Biochemist: Our target is the DUF6916 family protein from Paenibacillus barengoltzii, and our binder is a nanobody. Which surface does the nanobody cover?

Structural biologist: Mostly residues in strands, with a few from loops. It is a mixed surface: greasy and aromatic side chains, exposed strand backbone, and both acidic and basic groups.

Biochemist: Here are the starting sequences, with residues counted straight along each chain.
Target: MSKQWGYTTAREWIGDSVLVHPEGEEALSLRLVKVIDKGAAGPYEQFSLLFSGAVDRFLRQGLYRVEHPSVGSALWMLVPVGQDEDGYVYEAAFSISKTAESSKREEKRV
Starting nanobody: QVQLVESGGGVVQPGRSLRLSCAASGSVSDIFAMGWYRQAPGKQRELVASIIIGIGPTNYADSVKGRFTISRDNSKNTMYLQMNSLKPEDTAVYYCYARKQVFPKDYSDDDYDYWGQGTQVTVSS

Backbone model:
Amino acid sequence: MSKQWGYTTAREWIGDSVLVHPEGEEALSLRLVKVIDKGAAGPYEQFSLLFSGAVDRFLRQGLYRVEHPSVGSALWMLVPVGQDEDGYVYEAAFSISKTAESSKREEKRV
Amino acid sequence: QVQLVESGGGVVQPGRSLRLSCAASGSVSDIFAMGWYRQAPGKQRELVASIIIGIGPTNYADSVKGRFTISRDNSKNTMYLQMNSLKPEDTAVYYCYARKQVFPKDYSDDDYDYWGQGTQVTVSS
């Protein structure tokens, strides 16, 4: 069951990790290192999460199942965007409704 | 600032080959990845192939695996897409793409994505 969350909630997760389940490979942990505000697109709030980790493993751009207590289980597009001393840096981009209704949306960005 | 210039597009019959080139200039030392996207009329732009600069991992759309090959000249900032066994569904505008390295601690509002102007590839009898 997907959980309701958005930009403000995601900022509370900085320093936490998500568990990523690549098909046919062992799961790996990526740490949330930054949340980037991308502004608004009409009724939608846009933002990106930057993750870092896995110095000895590389994830190609693609859709991956991820798990986190505040998210539950979801399918996210992860795009490699850099490399630092902790491993590769990945971006997951989101566009979520700003209405009074749930801001929970399944989103993919490239 | 990174500038990308594509070349090599054209009209070919099914089963033939084309080679696309993309020359990068400007602040090229900061490039983390390069690749090719394509957009057919009325469709979303999609990743075709990408390569991580330096370490070299490549990625391909399932629809082009085994037919297309991305490569880079190590001594130049030029990327290539060899397109073999072309099919009508490969008809699209092909865009060269580059992404600059993102350092989370030094993230800025600058653009990290750069696009070429596009080159038309048409596969028809």
How does the starting design sit on the target?

Structural biologist: In CDR1, Phe32 lies on the target's Pro80, Val81, Gly82 and Gln83. In CDR2, Ile52 and Pro57 touch target Phe58, Ile55 touches Tyr88, and Asn59 reaches Arg60 and Gln61. In CDR3, Arg99 pairs with Glu91, Val102 bonds backbone to backbone with Val81, and Pro104 and Tyr107 cover Val33, Lys34, Ile36 and Leu50. Both these structures and the verdicts on binding come from computation; no experiment has checked them. Each trial alters the best design so far, and its mutations are kept only if tighter binding is predicted.

Biochemist: Trial 1 is Arg99 to Trp, in CDR3. Is it worth synthesizing if the goal is tighter binding?

Structural biologist: No, it is predicted to bind far worse, so the starting design stands. Arg99 packs on Val81 and forms a salt bridge with Glu91. Trp is large but uncharged, so it cannot replace that salt bridge, which may be the problem. The model finds no reliable placement for it.

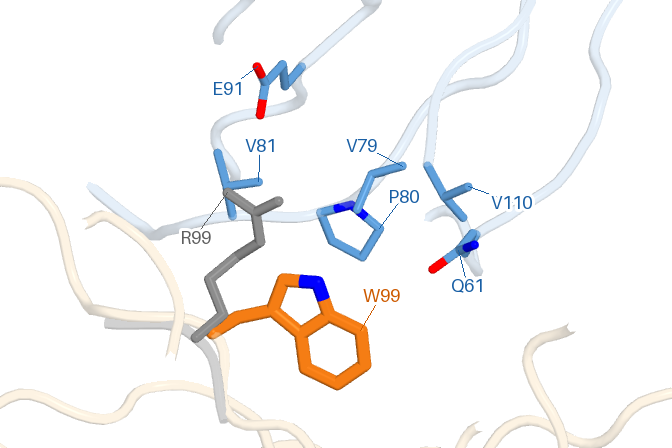
Arg99 to Trp laid onto the earlier design's pose, old side chain gray and new one orange, with target residues Gln61, Val79, Pro80, Val81, Glu91 and Val110 in blue. In every panel, a dashed line is a polar contact in that particular model; the text follows the consensus of the predictions, so the two can differ.

Biochemist: Trial 2 is Gln101 to Asn, also in CDR3. Is that bad news for binding?

Structural biologist: No, it's good news: binding is predicted to improve, and Asn101 is carried forward. Like Gln101, it packs on Gly82 and hydrogen-bonds to the backbone of Gln83. Elsewhere, Phe32 now also touches Tyr88. The shorter amide seems to suit this spot, though the contacts don't fully show why.

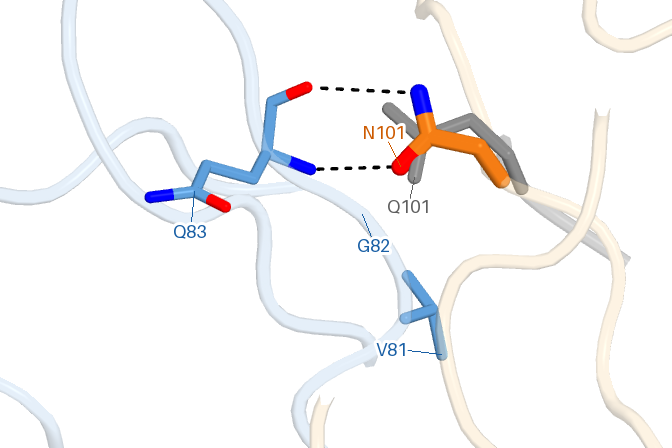
Gln101 to Asn, near target residues Val81, Gly82 and Gln83.

Biochemist: Trial 3 pairs Phe32 to Thr in CDR1 with Ile52 to Tyr in CDR2. Compared with the best design so far, which binds more tightly?

Structural biologist: The best design so far, by a wide margin in the predictions. Phe32 covers Pro80 through Gln83 plus Tyr88, and Ile52 covers Phe58. With both changed, the modelled pose is no longer trustworthy. Thr is much smaller than Phe and not aromatic, a plausible cause, but this trial can't separate the two mutations.

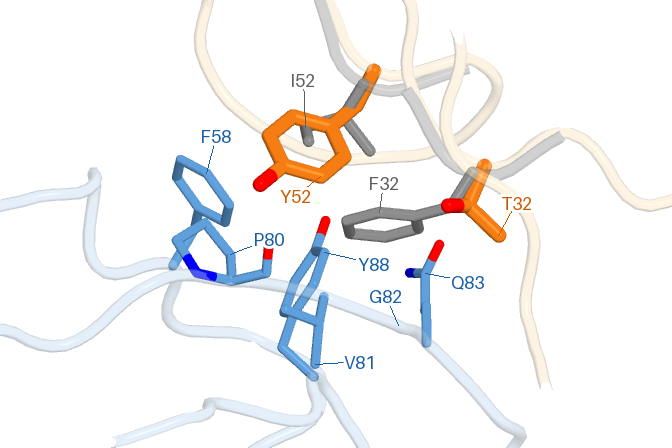
Phe32 to Thr and Ile52 to Tyr laid onto the earlier design's pose, with target residues Phe58, Pro80, Val81, Gly82, Gln83 and Tyr88.

Biochemist: Trial 4 keeps Phe32 to Thr but makes Ile52 a Leu. Does that give better affinity than the best design so far?

Structural biologist: No, far poorer affinity is predicted. Leu is about as greasy as Ile, yet again neither new side chain is placed with confidence. That casts suspicion on Thr32, without proving it.

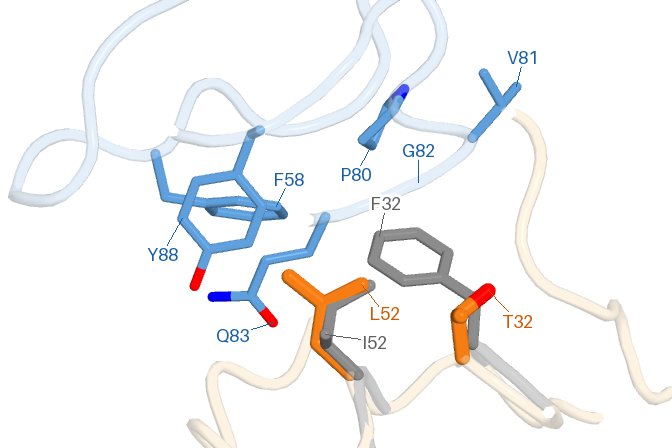
Phe32 to Thr and Ile52 to Leu laid onto the earlier design's pose, with target residues Phe58, Pro80, Val81, Gly82, Gln83 and Tyr88.

Biochemist: Trial 5 combines Phe32 to Met with Val102 to Ile in CDR3. Worth making?

Structural biologist: No, it is predicted to bind far worse. Met is greasy but lacks the flat aromatic ring that Phe32 offers Pro80 and Tyr88, which may matter. Val102, for its part, packs on Val81 and shares the backbone bond with it. The binding mode again becomes uncertain, and the two mutations are not separated here.

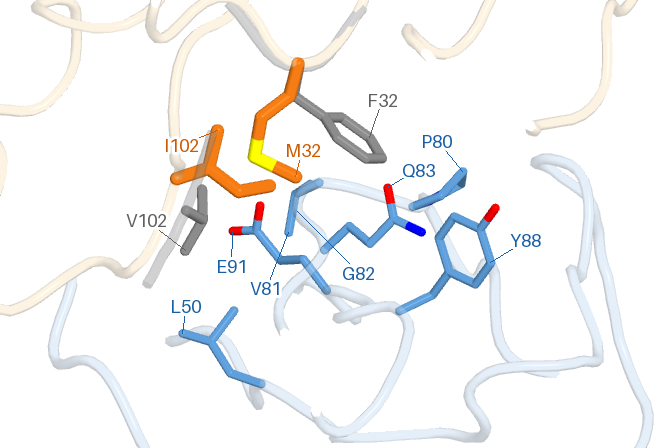
Phe32 to Met and Val102 to Ile laid onto the earlier design's pose, with target residues Leu50, Pro80, Val81, Gly82, Gln83, Tyr88 and Glu91.

Biochemist: Trial 6 is Phe103 to Arg, in CDR3. Bad news for the binder?

Structural biologist: No, good news: tighter binding is predicted, and Arg103 joins the best design. Phe103 packs on Asp84, whereas Arg103 only skims Gln83 and Asp84. Meanwhile, neighboring Lys105 gains a salt bridge with Asp86. A positive charge probably suits this acidic patch better than a greasy ring.

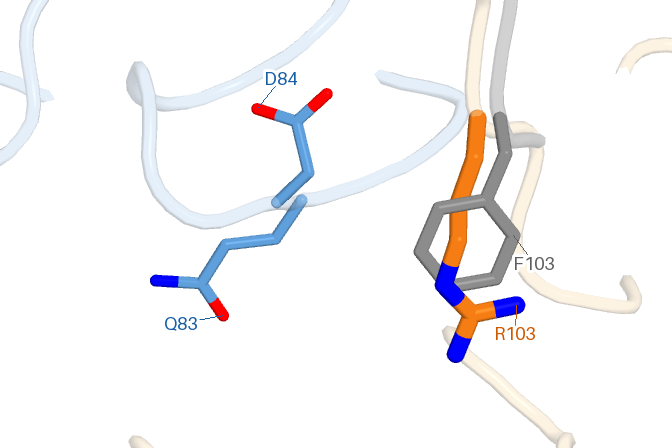
Phe103 to Arg, near target residues Gln83 and Asp84.

Biochemist: Trial 7 changes Pro104 and Lys105, neighbors in CDR3, both to His. Which binds more tightly, this or the best design so far?

Structural biologist: The best design so far, according to the model. His104 actually gains contacts, including hydrogen bonds to Ser52 and Asp84. But Lys105 loses its salt bridges with Glu85 and Asp86, and Tyr107 no longer packs on Ile36. The lost charge pairing may outweigh the gains, though the two mutations came together.

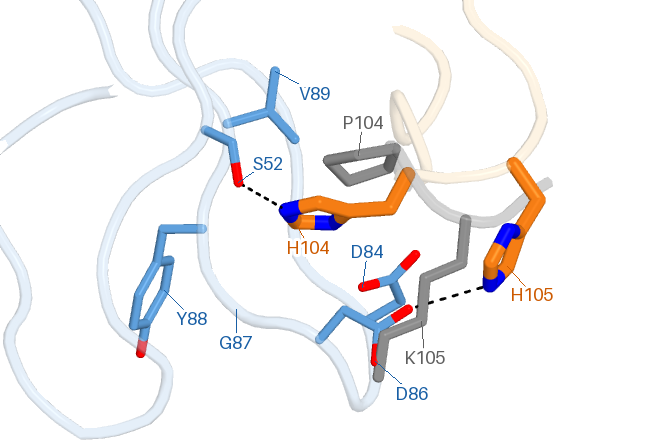
Pro104 to His and Lys105 to His, with the old binder laid onto the new pose and target residues Ser52, Asp84, Asp86, Gly87, Tyr88 and Val89.

Biochemist: Trial 8 is Pro57 to Arg, in CDR2. Better affinity?

Structural biologist: No, about equal affinity is expected, so Pro57 stays. Both side chains pack on Phe58, and Arg57 makes no new contact, which fits the lack of change.

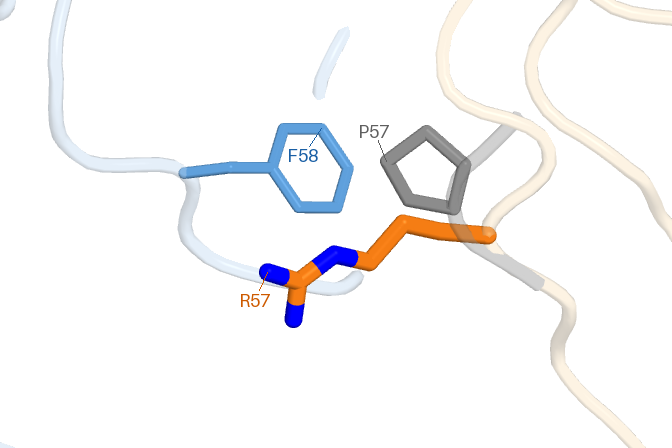
Pro57 to Arg, near target residue Phe58.

Biochemist: Trial 9 joins Val102 to Ile with Tyr107 to Arg, both in CDR3. Worth synthesizing?

Structural biologist: No, it is predicted to bind less tightly. Ile102 keeps both the packing and the backbone bond to Val81. Tyr107 packs on Lys34, Ile36 and Leu50, but Arg107 merely grazes Lys34, another positive charge. That makes position 107 the likelier culprit, even though Asp106 gains a backbone hydrogen bond to Lys34.

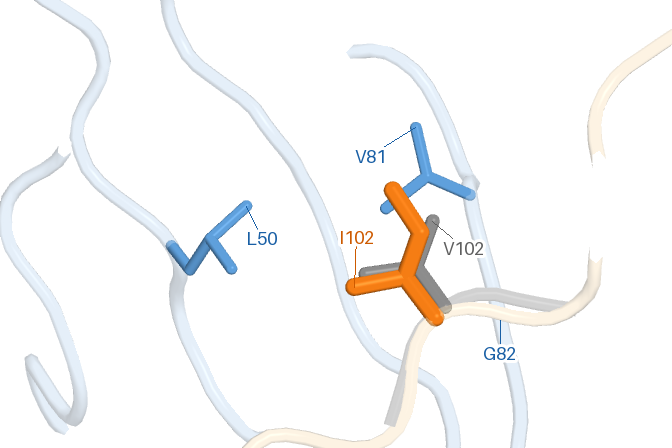
Val102 to Ile, near target residues Leu50, Val81 and Gly82.

Biochemist: Trial 10 is Phe32 to Thr on its own. Is that bad news?

Structural biologist: Yes, bad news: it is predicted to bind far worse, again with no dependable pose. In the predictions, Thr32 alone is enough to do the damage. It is probably too small and too polar to replace Phe32 against Pro80, Val81 and Tyr88.

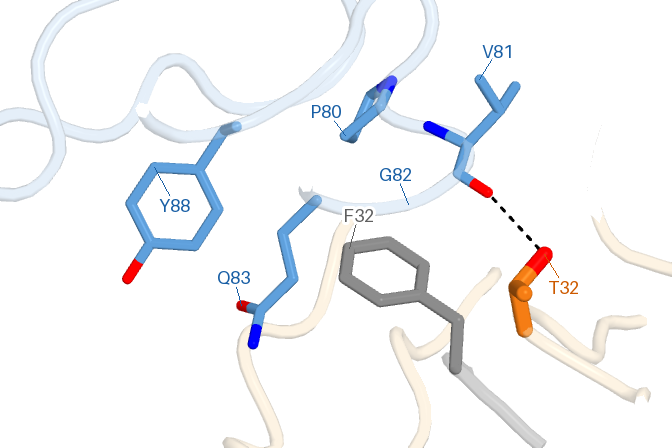
Phe32 to Thr, near target residues Pro80, Val81, Gly82, Gln83 and Tyr88.

Biochemist: Trial 11 pairs Ile52 to Val with Pro57 to Ile, both in CDR2. Which binds more tightly?

Structural biologist: The new variant, in the predictions, so both mutations are carried forward. Val52 still packs on Phe58, and Ile57 touches Arg60 as well as Phe58. The extra greasy contact may help, but credit can't be divided between the two.

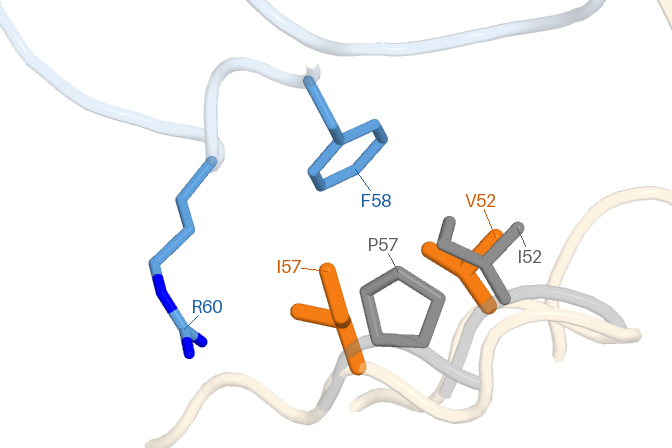
Ile52 to Val and Pro57 to Ile, near target residues Phe58 and Arg60.

Biochemist: Trial 12 is Ile55 to Gln, in CDR2. Does it improve affinity?

Structural biologist: No, predicted affinity is about equal, so Ile55 stays. Ile55 packs on Phe58 and Tyr88; Gln55 gives that up for a hydrogen bond to Tyr88, while Asn59 now packs on Arg60. Greasy contact seems to be exchanged for polar contact at little net cost.

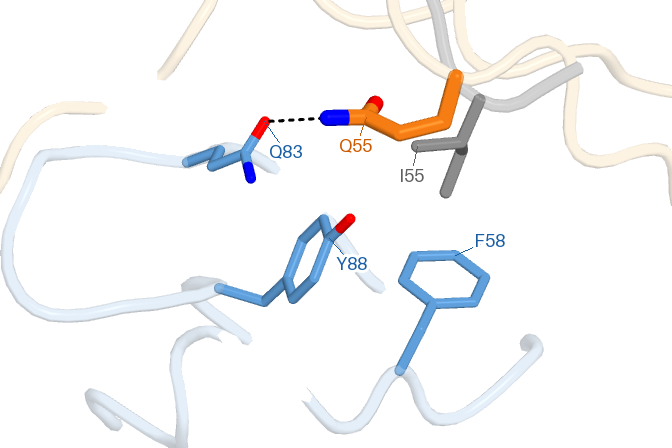
Ile55 to Gln, near target residues Phe58, Gln83 and Tyr88.

Biochemist: Trial 13 combines Val102 to Ile with Pro104 to Leu, in CDR3. Worth making?

Structural biologist: Probably not; predicted binding looks unchanged, and neither mutation is kept. Ile102 holds the same contacts as Val102. Leu104 adds Leu50 and Ser52 to the existing Val33 and Val89, plus a backbone hydrogen bond to Asp84. Against that, Phe32 loses Gln83 and Lys105 loses Asp86, so gains and losses may cancel.

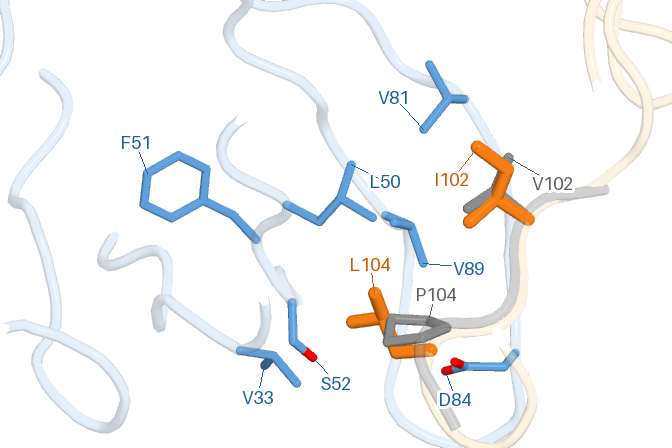
Val102 to Ile and Pro104 to Leu, near target residues Val33, Leu50, Phe51, Ser52, Val81, Asp84 and Val89.

Biochemist: Trial 14 pairs Val52 to Gln in CDR2 with Arg103 to Asp in CDR3. Bad news?

Structural biologist: Yes, binding is predicted to weaken. Gln52 still packs on Phe58, but Asp103 sits close to Asp84, and two negative charges repel. Ile55 also loses Tyr88. The charge clash is a reasonable suspect, not an isolated cause.

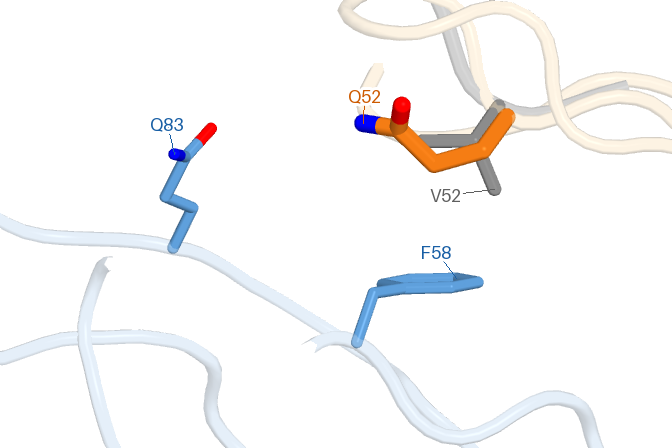
Val52 to Gln, near target residues Phe58 and Gln83.

Biochemist: Trial 15 brings back Ile55 to Gln, now with Asp113 to Leu near the end of CDR3. Which binds more tightly?

Structural biologist: The new variant, by prediction, so Gln55 and Leu113 are both carried forward. Gln55 makes only slight contact with Gln83 and Tyr88. Asn59 gains Arg60 while Ile57 loses it. Position 113 has no steady target contact before or after. Since Gln55 alone changed little, Leu113 or the combination may matter, but the contacts don't explain how.

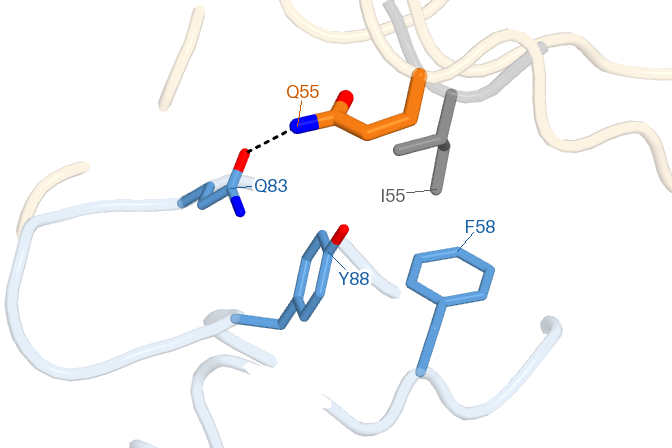
Ile55 to Gln, near target residues Phe58, Gln83 and Tyr88.

Biochemist: Trial 16 joins Thr58 to Ile in CDR2 with Tyr107 to Arg in CDR3. Better affinity?

Structural biologist: No, poorer affinity is predicted. The backbone hydrogen bond from Thr58 to Arg60 disappears, and Arg107 loses everything Tyr107 touches: Lys34, Ile36 and Leu50. Asp109 gains a salt bridge with Lys34, apparently too little to compensate. The shares of the two mutations remain unknown.

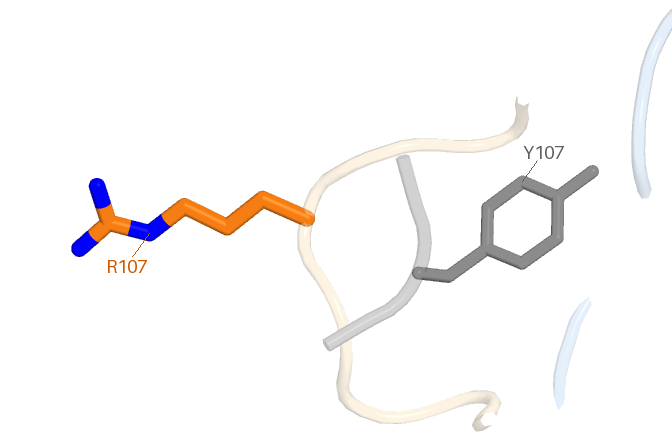
Tyr107 to Arg, with the old binder laid onto the new pose and no target residue close enough to be drawn.

Biochemist: Trial 17 pairs Phe32 to His with Asn59 to Glu, in CDR1 and CDR2. Worth synthesizing?

Structural biologist: No, it is predicted to bind far worse. His32 is aromatic but smaller and more polar than Phe; it keeps Val81 and Gly82 but loses Pro80, Gln83 and Tyr88. Glu59 hardly meets Arg60 despite its opposite charge. The shrunken contact at position 32 may weigh most, though the pair isn't separated.

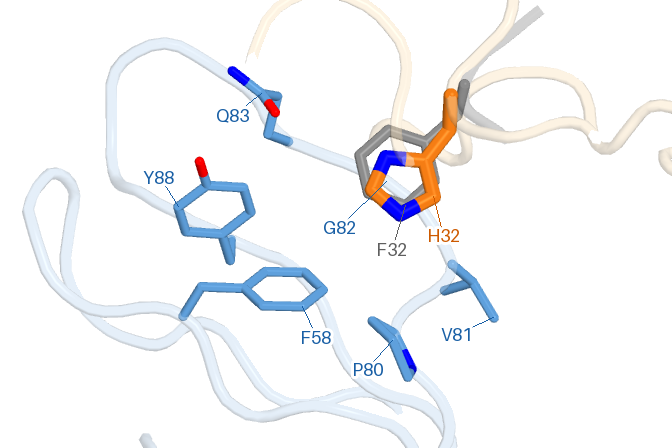
Phe32 to His, near target residues Phe58, Pro80, Val81, Gly82, Gln83 and Tyr88.

Biochemist: So which design finishes as the overall best?

Structural biologist: The one from trial 15, with Val52, Gln55, Ile57, Asn101, Arg103 and Leu113. It is predicted to bind far better than the starting design, in a confidently modelled pose.
Final nanobody: QVQLVESGGGVVQPGRSLRLSCAASGSVSDIFAMGWYRQAPGKQRELVASIVIGQGITNYADSVKGRFTISRDNSKNTMYLQMNSLKPEDTAVYYCYARKNVRPKDYSDDDYLYWGQGTQVTVSS

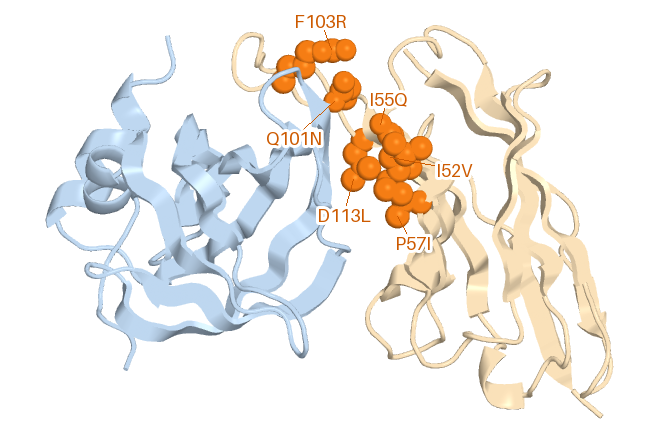
The whole final complex, target pale blue and binder pale orange, with side chains that differ from the start as orange spheres.

Biochemist: What, then, does this target want from a binder?

Structural biologist: The predictions favor a large, greasy aromatic at position 32, against Pro80, Val81 and Tyr88. Thr fares badly there even alone, and Met and His do so in company. They favor keeping Arg99, since Trp alone is predicted to be far worse, and a short amide at 101 for the backbone of Gln83. At 102, Val or Ile can preserve the contacts with Val81.

Biochemist: And the rest of CDR3?

Structural biologist: Positive charge seems to suit the acidic stretch from Asp84 to Asp86: Arg at 103, Lys at 105. Avoid Asp at 103, with the caveat that it was tried only alongside another mutation. Keep Tyr107 on Lys34, Ile36 and Leu50; both trials with Arg there are predicted to bind worse, though it was never tried alone. Position 104 can be Pro, and Leu looks tolerable.

Biochemist: And CDR2?

Structural biologist: The predictions favor small greasy side chains at 52 and 57 against Phe58, while 55 accepts Ile or Gln. Keeping Thr58 and Asn59 near Arg60 looks prudent, though neither was tested by itself. Leu113 belongs to the best design for reasons the contacts leave open.